# Nanobody design review: Stomoxys calcitrans salivary secreted peptide

Target, salivary secreted peptide from Stomoxys calcitrans: MRSLLFFAMMATLATVALSRSGFWGHRESGDTLIYSKDIQVSAKTDKIVTKKVSYDPWFSRPRITAVVVTDNFKDSYGAEPTLLRGGVGQKYVNILLTGQMSKGIDSTVKIYGKK

Starting nanobody and first reference, numbered sequentially along the chain: EVQLVESGGGLVQAGDSLRLSCTASGRSLSGYLVAWFRQAPGKEREFVSVIALIGGVTDYADSVRGRFSISADSAKNTVYLQMNSLKPEDTAVYYCAVARPSSFMNAPLPANYAHWGQGTQVTVSS

Here is the predicted structure of the unmutated complex.
């Protein structure tokens, strides 16, 4: 029983070390996908690339329940997502994607909301 | 260690402009988010503006959008807040703060920032 506990703990730590994905909030009953966009920015040698992703619709502004940014790189070189403004509980969100040195961005931004 | 020093505060009249500076020492601001917060007497610290030093991406609180502009001079390791059309409601101590971008961060939340300046007073009289 003690061996199984140590094994489970180590597996959890290894998983966290590789992810560059971000997740804010929680899915709620009755929410729907209100925004989905693939963000790709080409790598530039000896530079870090960034991208601001804005969701601020002029009308039909459901309350945001969850923001999910999936890092589509298969290694540790994915872009770091940061929530700049708005987000869960708000009707808008601005997200910054920050690439790594000499790497690009390949991320998917999904936003869920509920009227 | 990074140390932040704000300057440029003062007493001005409504409608005036001021430019605040936040100069860092001990570490380059490259790769950081730099934010301005303000605190009026008896109130919580309030987000004003943020800049990501890489790429120059900015954002603003709704109460200052269109009046305030954040910028950076990487050669001087300094971030500026240009404050135009000042109102008495802008009276506060203004603080700069720095953090690295991360997926755990919400840039408007003061708790997400590890390093703070000592603040500079801005007073706007009517």
């Amino acid at each position: 029983m003690r061996s199984l506990l140590f094994f489970a703990m180590m597996a959890t730590l290894a998983t966290v070390a590789l992810s560059r994905s971000g997740f804010w909030g929680h899915r709620e009953s009755g929410d729907t996908l209100i925004y989905s966009k693939d963000i790709q920015v080409s790598a530039k040698t000896d530079k870090i690339v960034t991208k601001k992703v804005s969701y601020d619709p002029w009308f039909s502004r459901p309350r945001i329940t969850a923001v999910v940014v999936t890092d589509n790189f298969k290694d540790s070189y994915g872009a770091e997502p940061t929530l700049l403004r708005g987000g869960v509980g708000q009707k808008y969100v601005n997200i910054l994607l920050t690439g790594q040195m000499s790497k690009g961005i390949d991320s998917t931004v999904k936003i869920y909301g509920k009227k | 260690e990074v140390q932040l020093v704000e300057s440029g505060g003062g007493l001005v009249q409504a409608g005036d402009s001021l430019r605040l500076s936040c100069t860092a020492s001990g570490r380059s601001l490259s790769g950081y988010l730099v934010a301005w917060f303000r605190q009026a007497p008896g109130k919580e610290r309030e987000f004003v503006s943020v800049i990501a030093l890489i790429g120059g991406v900015t954002d603003y609180a709704d109460s200052v959008r269109g009046r305030f502009s954040i910028s950076a001079d990487s050669a001087k390791n300094t971030v500026y807040l240009q404050m135009n059309s000042l109102k008495p409601e802008d009276t506060a101590v203004y603080y700069c703060a720095v953090a690295r971008p991360s997926s755990f961060m919400n840039a408007p939340l003061p708790a997400n920032y590890a390093h703070w300046g000592q603040g500079t007073q801005v007073t706007v009289s009517s």

All structures and binding effects described here are computed predictions, not measurements.

## 1. Valine 50 to tryptophan, glycine 55 to asparagine

With valine 50 to tryptophan and glycine 55 to asparagine, the binder is predicted to hold the target far less firmly. In the reference, these CDR2 residues only graze target Leu84 and Thr50, respectively. The variant has no reliable bound pose. Added bulk or the loss of glycine's flexibility could be responsible, but the two effects cannot be separated.

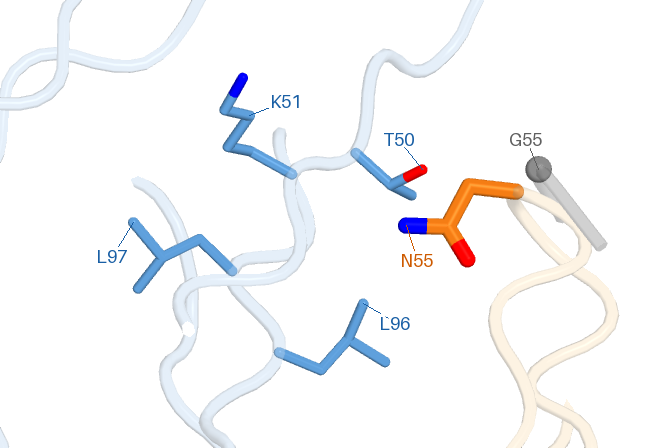
Glycine 55 to asparagine overlaid on the reference pose, with the old residue gray, the new orange, and target residues, including Thr50 and Leu96, blue. In every panel, a dashed line is a polar contact in that particular model; the discussion ignores those that don't recur across predictions.

## 2. Valine 57 to isoleucine

Benchmarked against the reference, the valine 57 to isoleucine variant ranks far lower for predicted binding. CDR2's Val57 rests against target Lys52 and Leu96. Isoleucine adds just one carbon, yet the variant cannot be placed with confidence, and the contacts do not explain so large a loss.

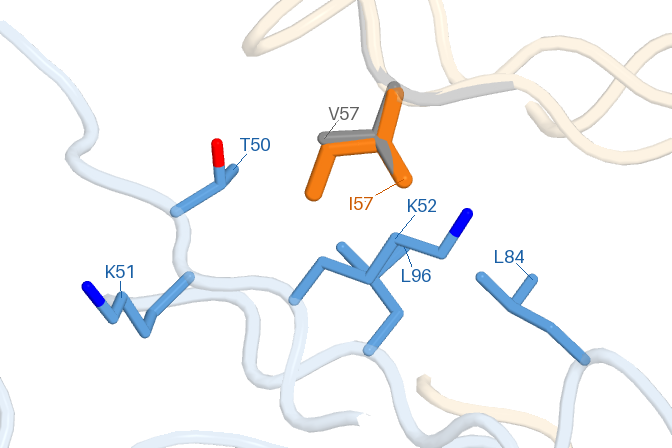
Valine 57 to isoleucine overlaid on the reference pose, near target Lys52 and Leu96.

## 3. Aspartate 59 to lysine, serine 102 to leucine

This variant combines aspartate 59 to lysine with serine 102 to leucine; modelled binding drops sharply. CDR2's Asp59 forms a salt bridge with target Lys52, lies against Arg85 and hydrogen-bonds to Asn94. CDR3's Ser102 has a backbone hydrogen bond with target Thr82. No dependable pose emerges. Repulsion between the new lysine and the basic patch is plausible, though leucine may also contribute.

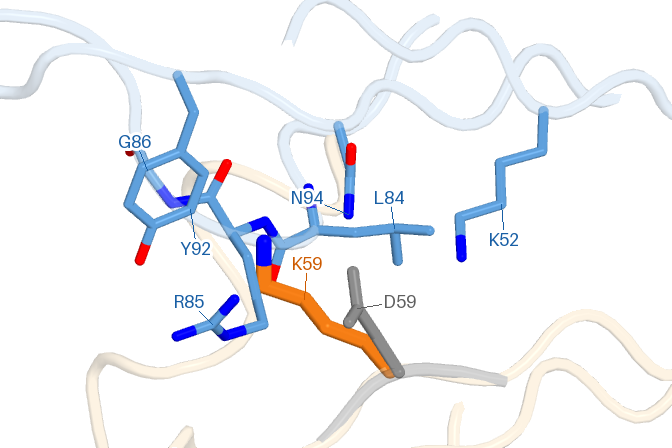
Aspartate 59 to lysine overlaid on the reference pose, near target Lys52, Arg85 and Asn94.

## 4. Serine 102 to arginine, methionine 105 to phenylalanine

The serine 102 to arginine and methionine 105 to phenylalanine substitutions greatly reduce predicted affinity. Both original CDR3 residues contact target Thr82, and Met105 also pairs its backbone with target Leu83. The variant's placement is uncertain; either larger side chain might keep the loop from approaching this strand.

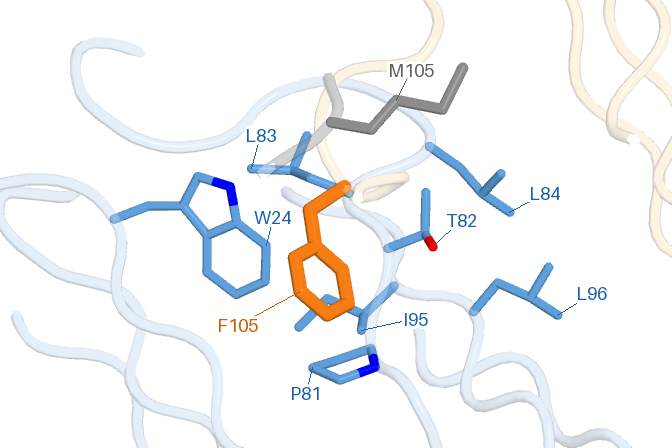
Methionine 105 to phenylalanine overlaid on the reference pose, near target Thr82 and Leu83.

## 5. Aspartate 59 to tyrosine, serine 102 to arginine

With aspartate 59 to tyrosine and serine 102 to arginine in place, the binder is predicted to fall far short of the reference. No trustworthy pose results. Tyrosine cannot retain the salt bridge to target Lys52, but Arg102 also appears in the previous variant, so either substitution could be at fault.

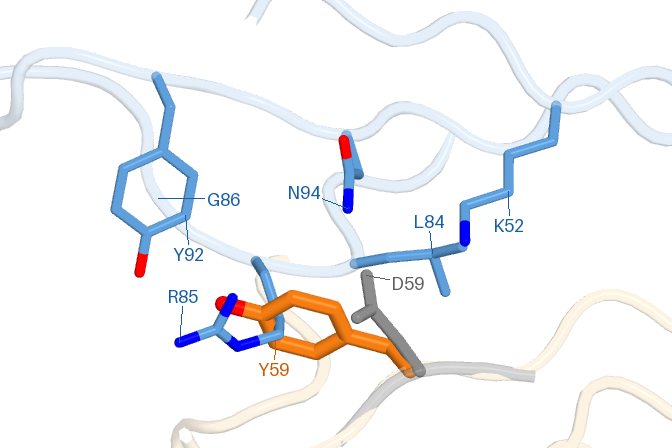
Aspartate 59 to tyrosine overlaid on the reference pose, near target Lys52, Arg85 and Asn94.

## 6. Methionine 105 to tyrosine

With methionine 105 to tyrosine, the binder is expected to hold the target less firmly. The new contacts are uncertain, but this single substitution suggests that flexible methionine fits against target Thr82 better than a rigid ring, consistent with variant 4.

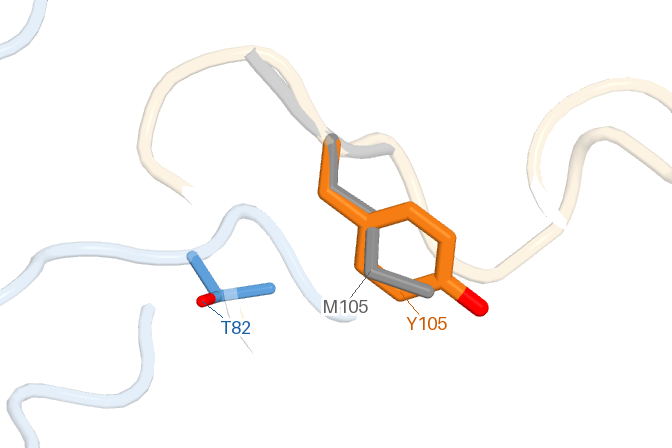
Methionine 105 to tyrosine beside target Thr82.

## 7. Asparagine 106 to threonine

Compared with the reference, the asparagine 106 to threonine variant ranks higher for predicted binding and becomes the new reference. In CDR3, Asn106 only brushes target Leu83 and Gly86, whereas Thr106 settles against Leu83. Binder Met105 loses its backbone hydrogen bond to that leucine. Threonine's branched side chain may compensate by steadying the loop in a favorable shape.

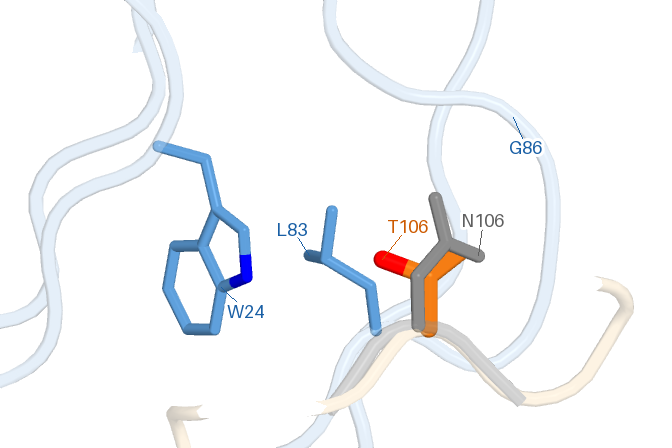
Asparagine 106 to threonine with target Trp24, Leu83 and Gly86.

## 8. Proline 108 to alanine

This variant changes proline 108 to alanine; modelled binding rises sharply, and the substitution is carried forward. CDR3's Pro108 leans on target Leu84 and Arg85. Ala108 keeps the Arg85 contact and adds a backbone-to-backbone hydrogen bond with Leu84. Proline lacks an amide hydrogen, so alanine probably supplies a donor that this strand can accept.

Elsewhere, binder Asp59 gains contact with target Leu84, and binder Met105 recovers its bond to target Leu83, while binder Ser103 loses a hydrogen bond to target Glu80.

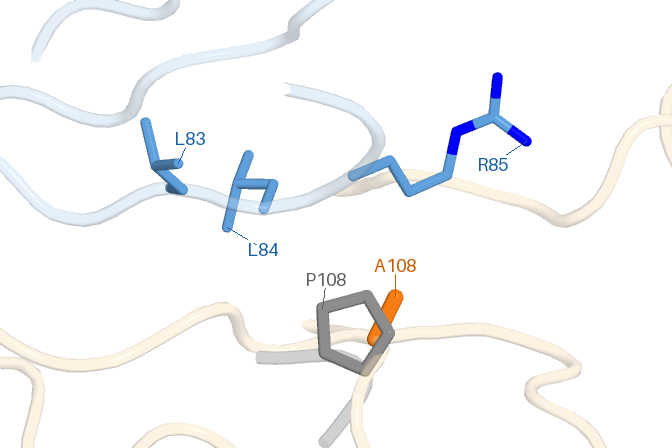
Proline 108 to alanine along target Leu83, Leu84 and Arg85.

## 9. Glycine 55 to tyrosine

The glycine 55 to tyrosine substitution greatly reduces computed affinity. Binder Gly55 makes only glancing contact with target Thr50, and the variant has no convincing pose. Together with variant 1, this suggests that CDR2 needs glycine's small size or backbone freedom here.

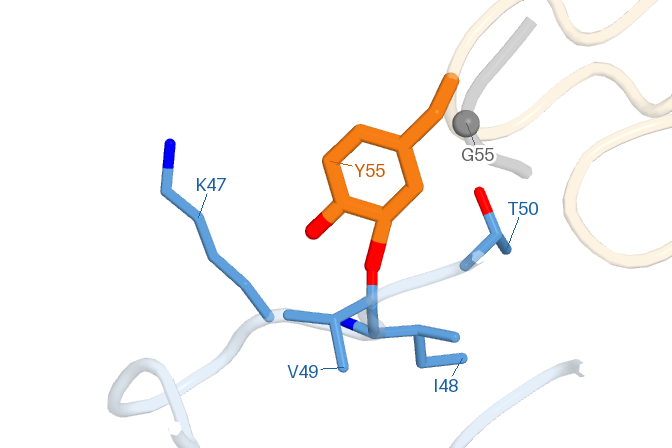
Glycine 55 to tyrosine near target Ile48, Val49 and Thr50.

## 10. Threonine 58 to arginine, proline 101 to histidine

With threonine 58 to arginine and proline 101 to histidine in place, the binder is predicted to underperform the reference by a wide margin. CDR2's Thr58 has a backbone hydrogen bond with target Lys52, while CDR3's Pro101 skims target Glu80 and Thr82. Without a reliable pose, extra positive charge and a loosened CDR3 both remain possible causes.

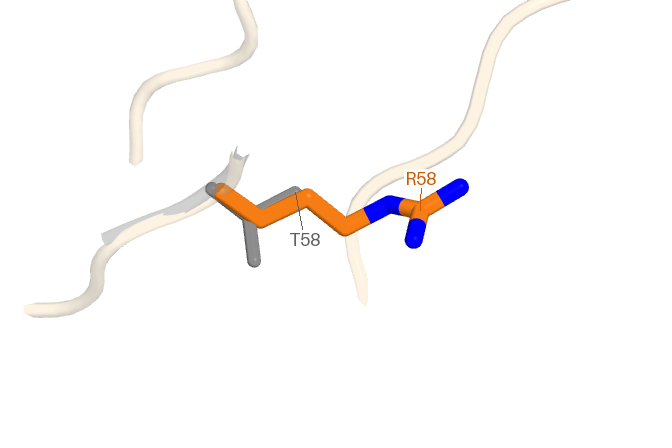
Threonine 58 to arginine overlaid on the reference pose, with no target residue close enough to draw.

## 11. Serine 30 to arginine, alanine 52 to tyrosine

With serine 30 to arginine and alanine 52 to tyrosine, the binder is predicted to hold the target more firmly, and both substitutions enter the reference. CDR2's Ala52 hardly reaches target Leu96, but Tyr52 spreads across target Thr50, Leu96 and Thr98. Binder Met105 again loses its backbone bond to target Leu83. Position 30, in CDR1, has no consistent target contact before or after. The ring's broader coverage is therefore the likelier explanation, although neither substitution is tested alone.

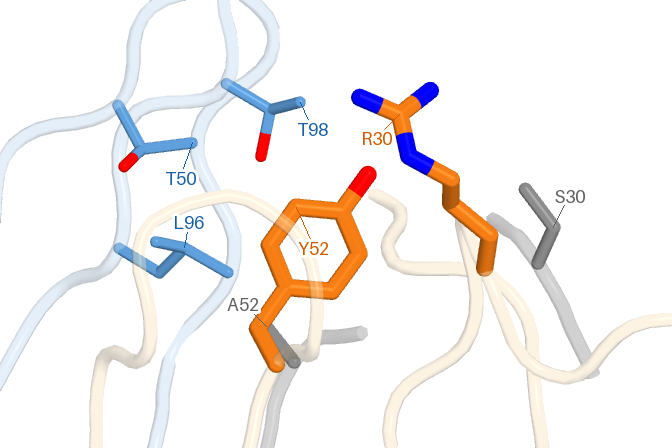
Alanine 52 to tyrosine and serine 30 to arginine, with target Thr50, Leu96 and Thr98.

## 12. Valine 57 to isoleucine

Benchmarked against the current reference, the valine 57 to isoleucine variant ranks about equally for predicted binding and is not kept. Ile57 retains valine's contacts with target Lys52 and Leu96, and binder Ile54 gains a backbone hydrogen bond to target Thr50. The contrast with variant 2 suggests that the intervening substitutions make the interface more tolerant here.

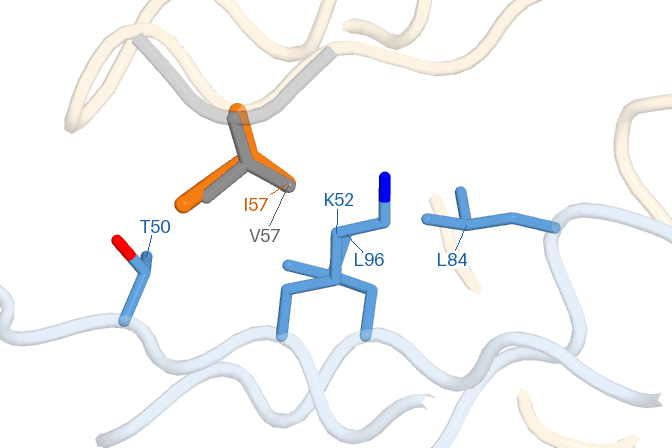
Valine 57 to isoleucine beside target Lys52 and Leu96.

## 13. Alanine 111 to serine

This variant changes alanine 111 to serine; modelled binding holds roughly steady. Neither residue makes lasting contact with the target from this CDR3 position, which probably explains why the added hydroxyl matters little. The reference keeps alanine.

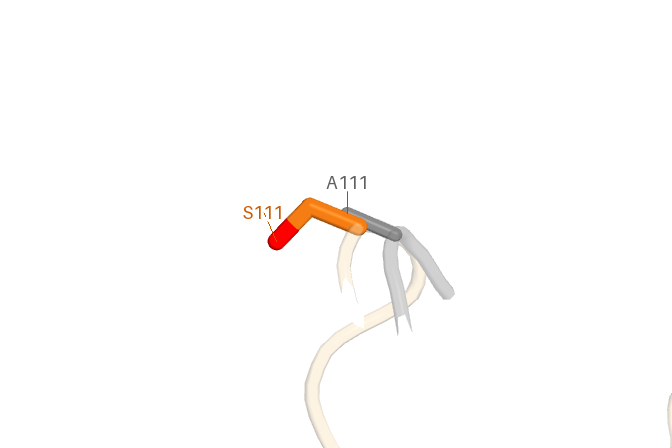
Alanine 111 to serine, with no target residue close enough to draw.

## 14. Serine 102 to tryptophan

The serine 102 to tryptophan substitution reduces predicted affinity. The backbone hydrogen bond to target Thr82 survives, and binder Ser103 and Met105 regain bonds to target Glu80 and Leu83, respectively, so the contacts do not explain the loss. Every variant with a larger residue at 102 fares worse, hinting at a size preference, but only this one isolates the position.

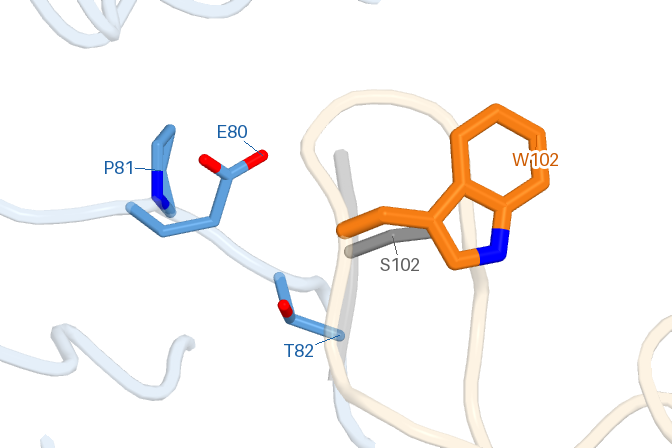
Serine 102 to tryptophan beside target Glu80, Pro81 and Thr82.

## 15. Threonine 106 to asparagine

With threonine 106 to asparagine in place, the binder is predicted to underperform the reference. Asn106 still rests on target Leu83, but other CDR3 contacts shift. Binder Phe104 picks up target Ser21, Gly22 and Phe23, binder Pro101 leaves target Thr82, and binder Ser103 loses its backbone bond and packing with target Pro81. This reversal supports the idea that threonine helps position the loop.

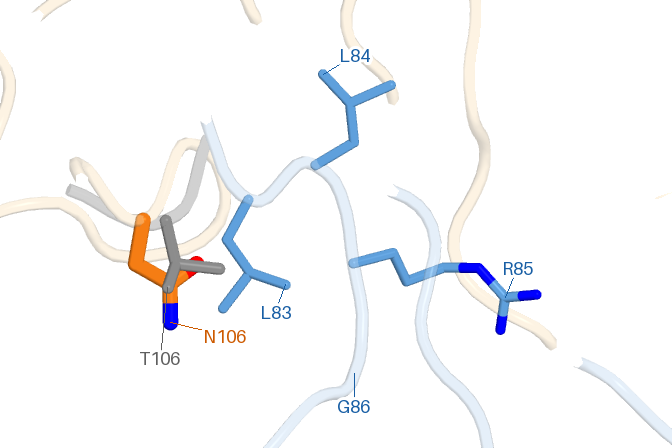
Threonine 106 to asparagine along target Leu83 through Gly86.

## 16. Isoleucine 54 to phenylalanine

With isoleucine 54 to phenylalanine, the binder is expected to hold the target less firmly. Both side chains contact target Ile48 from CDR2, but the variant loses the packing between binder Pro101 and target Thr82. The larger ring may shift how the nanobody sits without adding a useful contact.

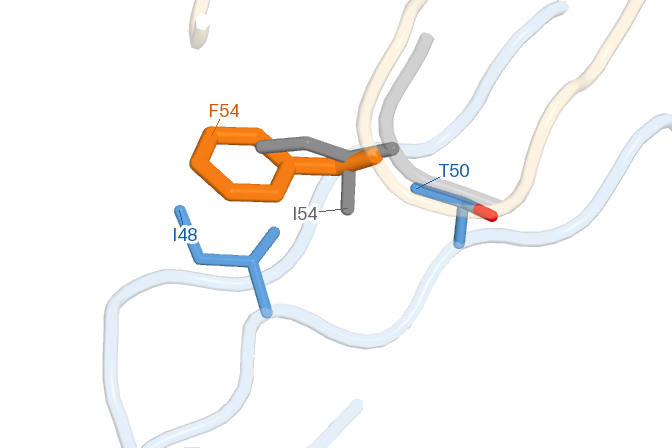
Isoleucine 54 to phenylalanine beside target Ile48 and Thr50.

## The resulting design

The best design is variant 11, with far better predicted binding than the start and a confidently modelled interface. It carries serine 30 to arginine, alanine 52 to tyrosine, asparagine 106 to threonine and proline 108 to alanine.

Final sequence: EVQLVESGGGLVQAGDSLRLSCTASGRSLRGYLVAWFRQAPGKEREFVSVIYLIGGVTDYADSVRGRFSISADSAKNTVYLQMNSLKPEDTAVYYCAVARPSSFMTAALPANYAHWGQGTQVTVSS

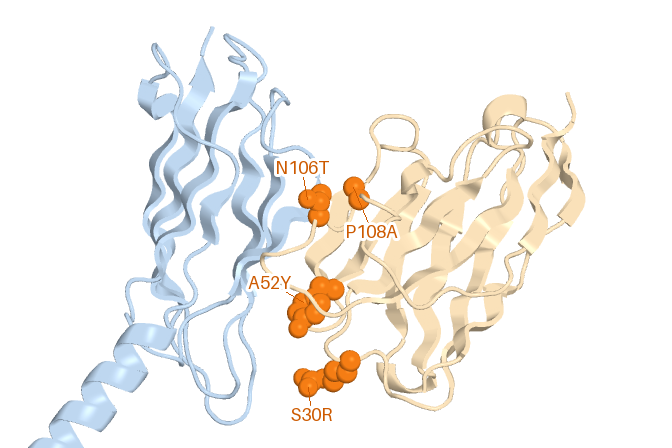
The final complex, with the target pale blue, the binder pale orange and the side chains that differ from the start as orange spheres.

## What this target wants from a binder

The predictions favor a CDR3 that follows the target strand from Glu80 to Arg85, with backbone hydrogen bonds from binder Ser102, Ser103, Ala107 and Ala108. The preferred binder residues are small serine at 102, flexible methionine at 105, branched threonine at 106 and, above all, alanine with its free amide hydrogen at 108.

In CDR2, they favor tyrosine at 52 over target Thr50, Leu96 and Thr98, though it is tested only alongside binder Arg30. Isoleucine suits 54, glycine suits 55, and valine is the safer choice at 57. Acidic residues appear to suit the basic patch: binder Asp59 forms salt bridges with target Lys52 and Arg85, and framework Asp62 adds another to Arg85. That arginine also contacts binder Phe47 and Tyr60; none of these framework positions is varied.

The predictions disfavor proline at binder position 108, asparagine at 106, and the aromatic replacements tried at 54, 55, 102 and 105. Removing the charge at 59 also looks risky, although that evidence comes only from paired substitutions.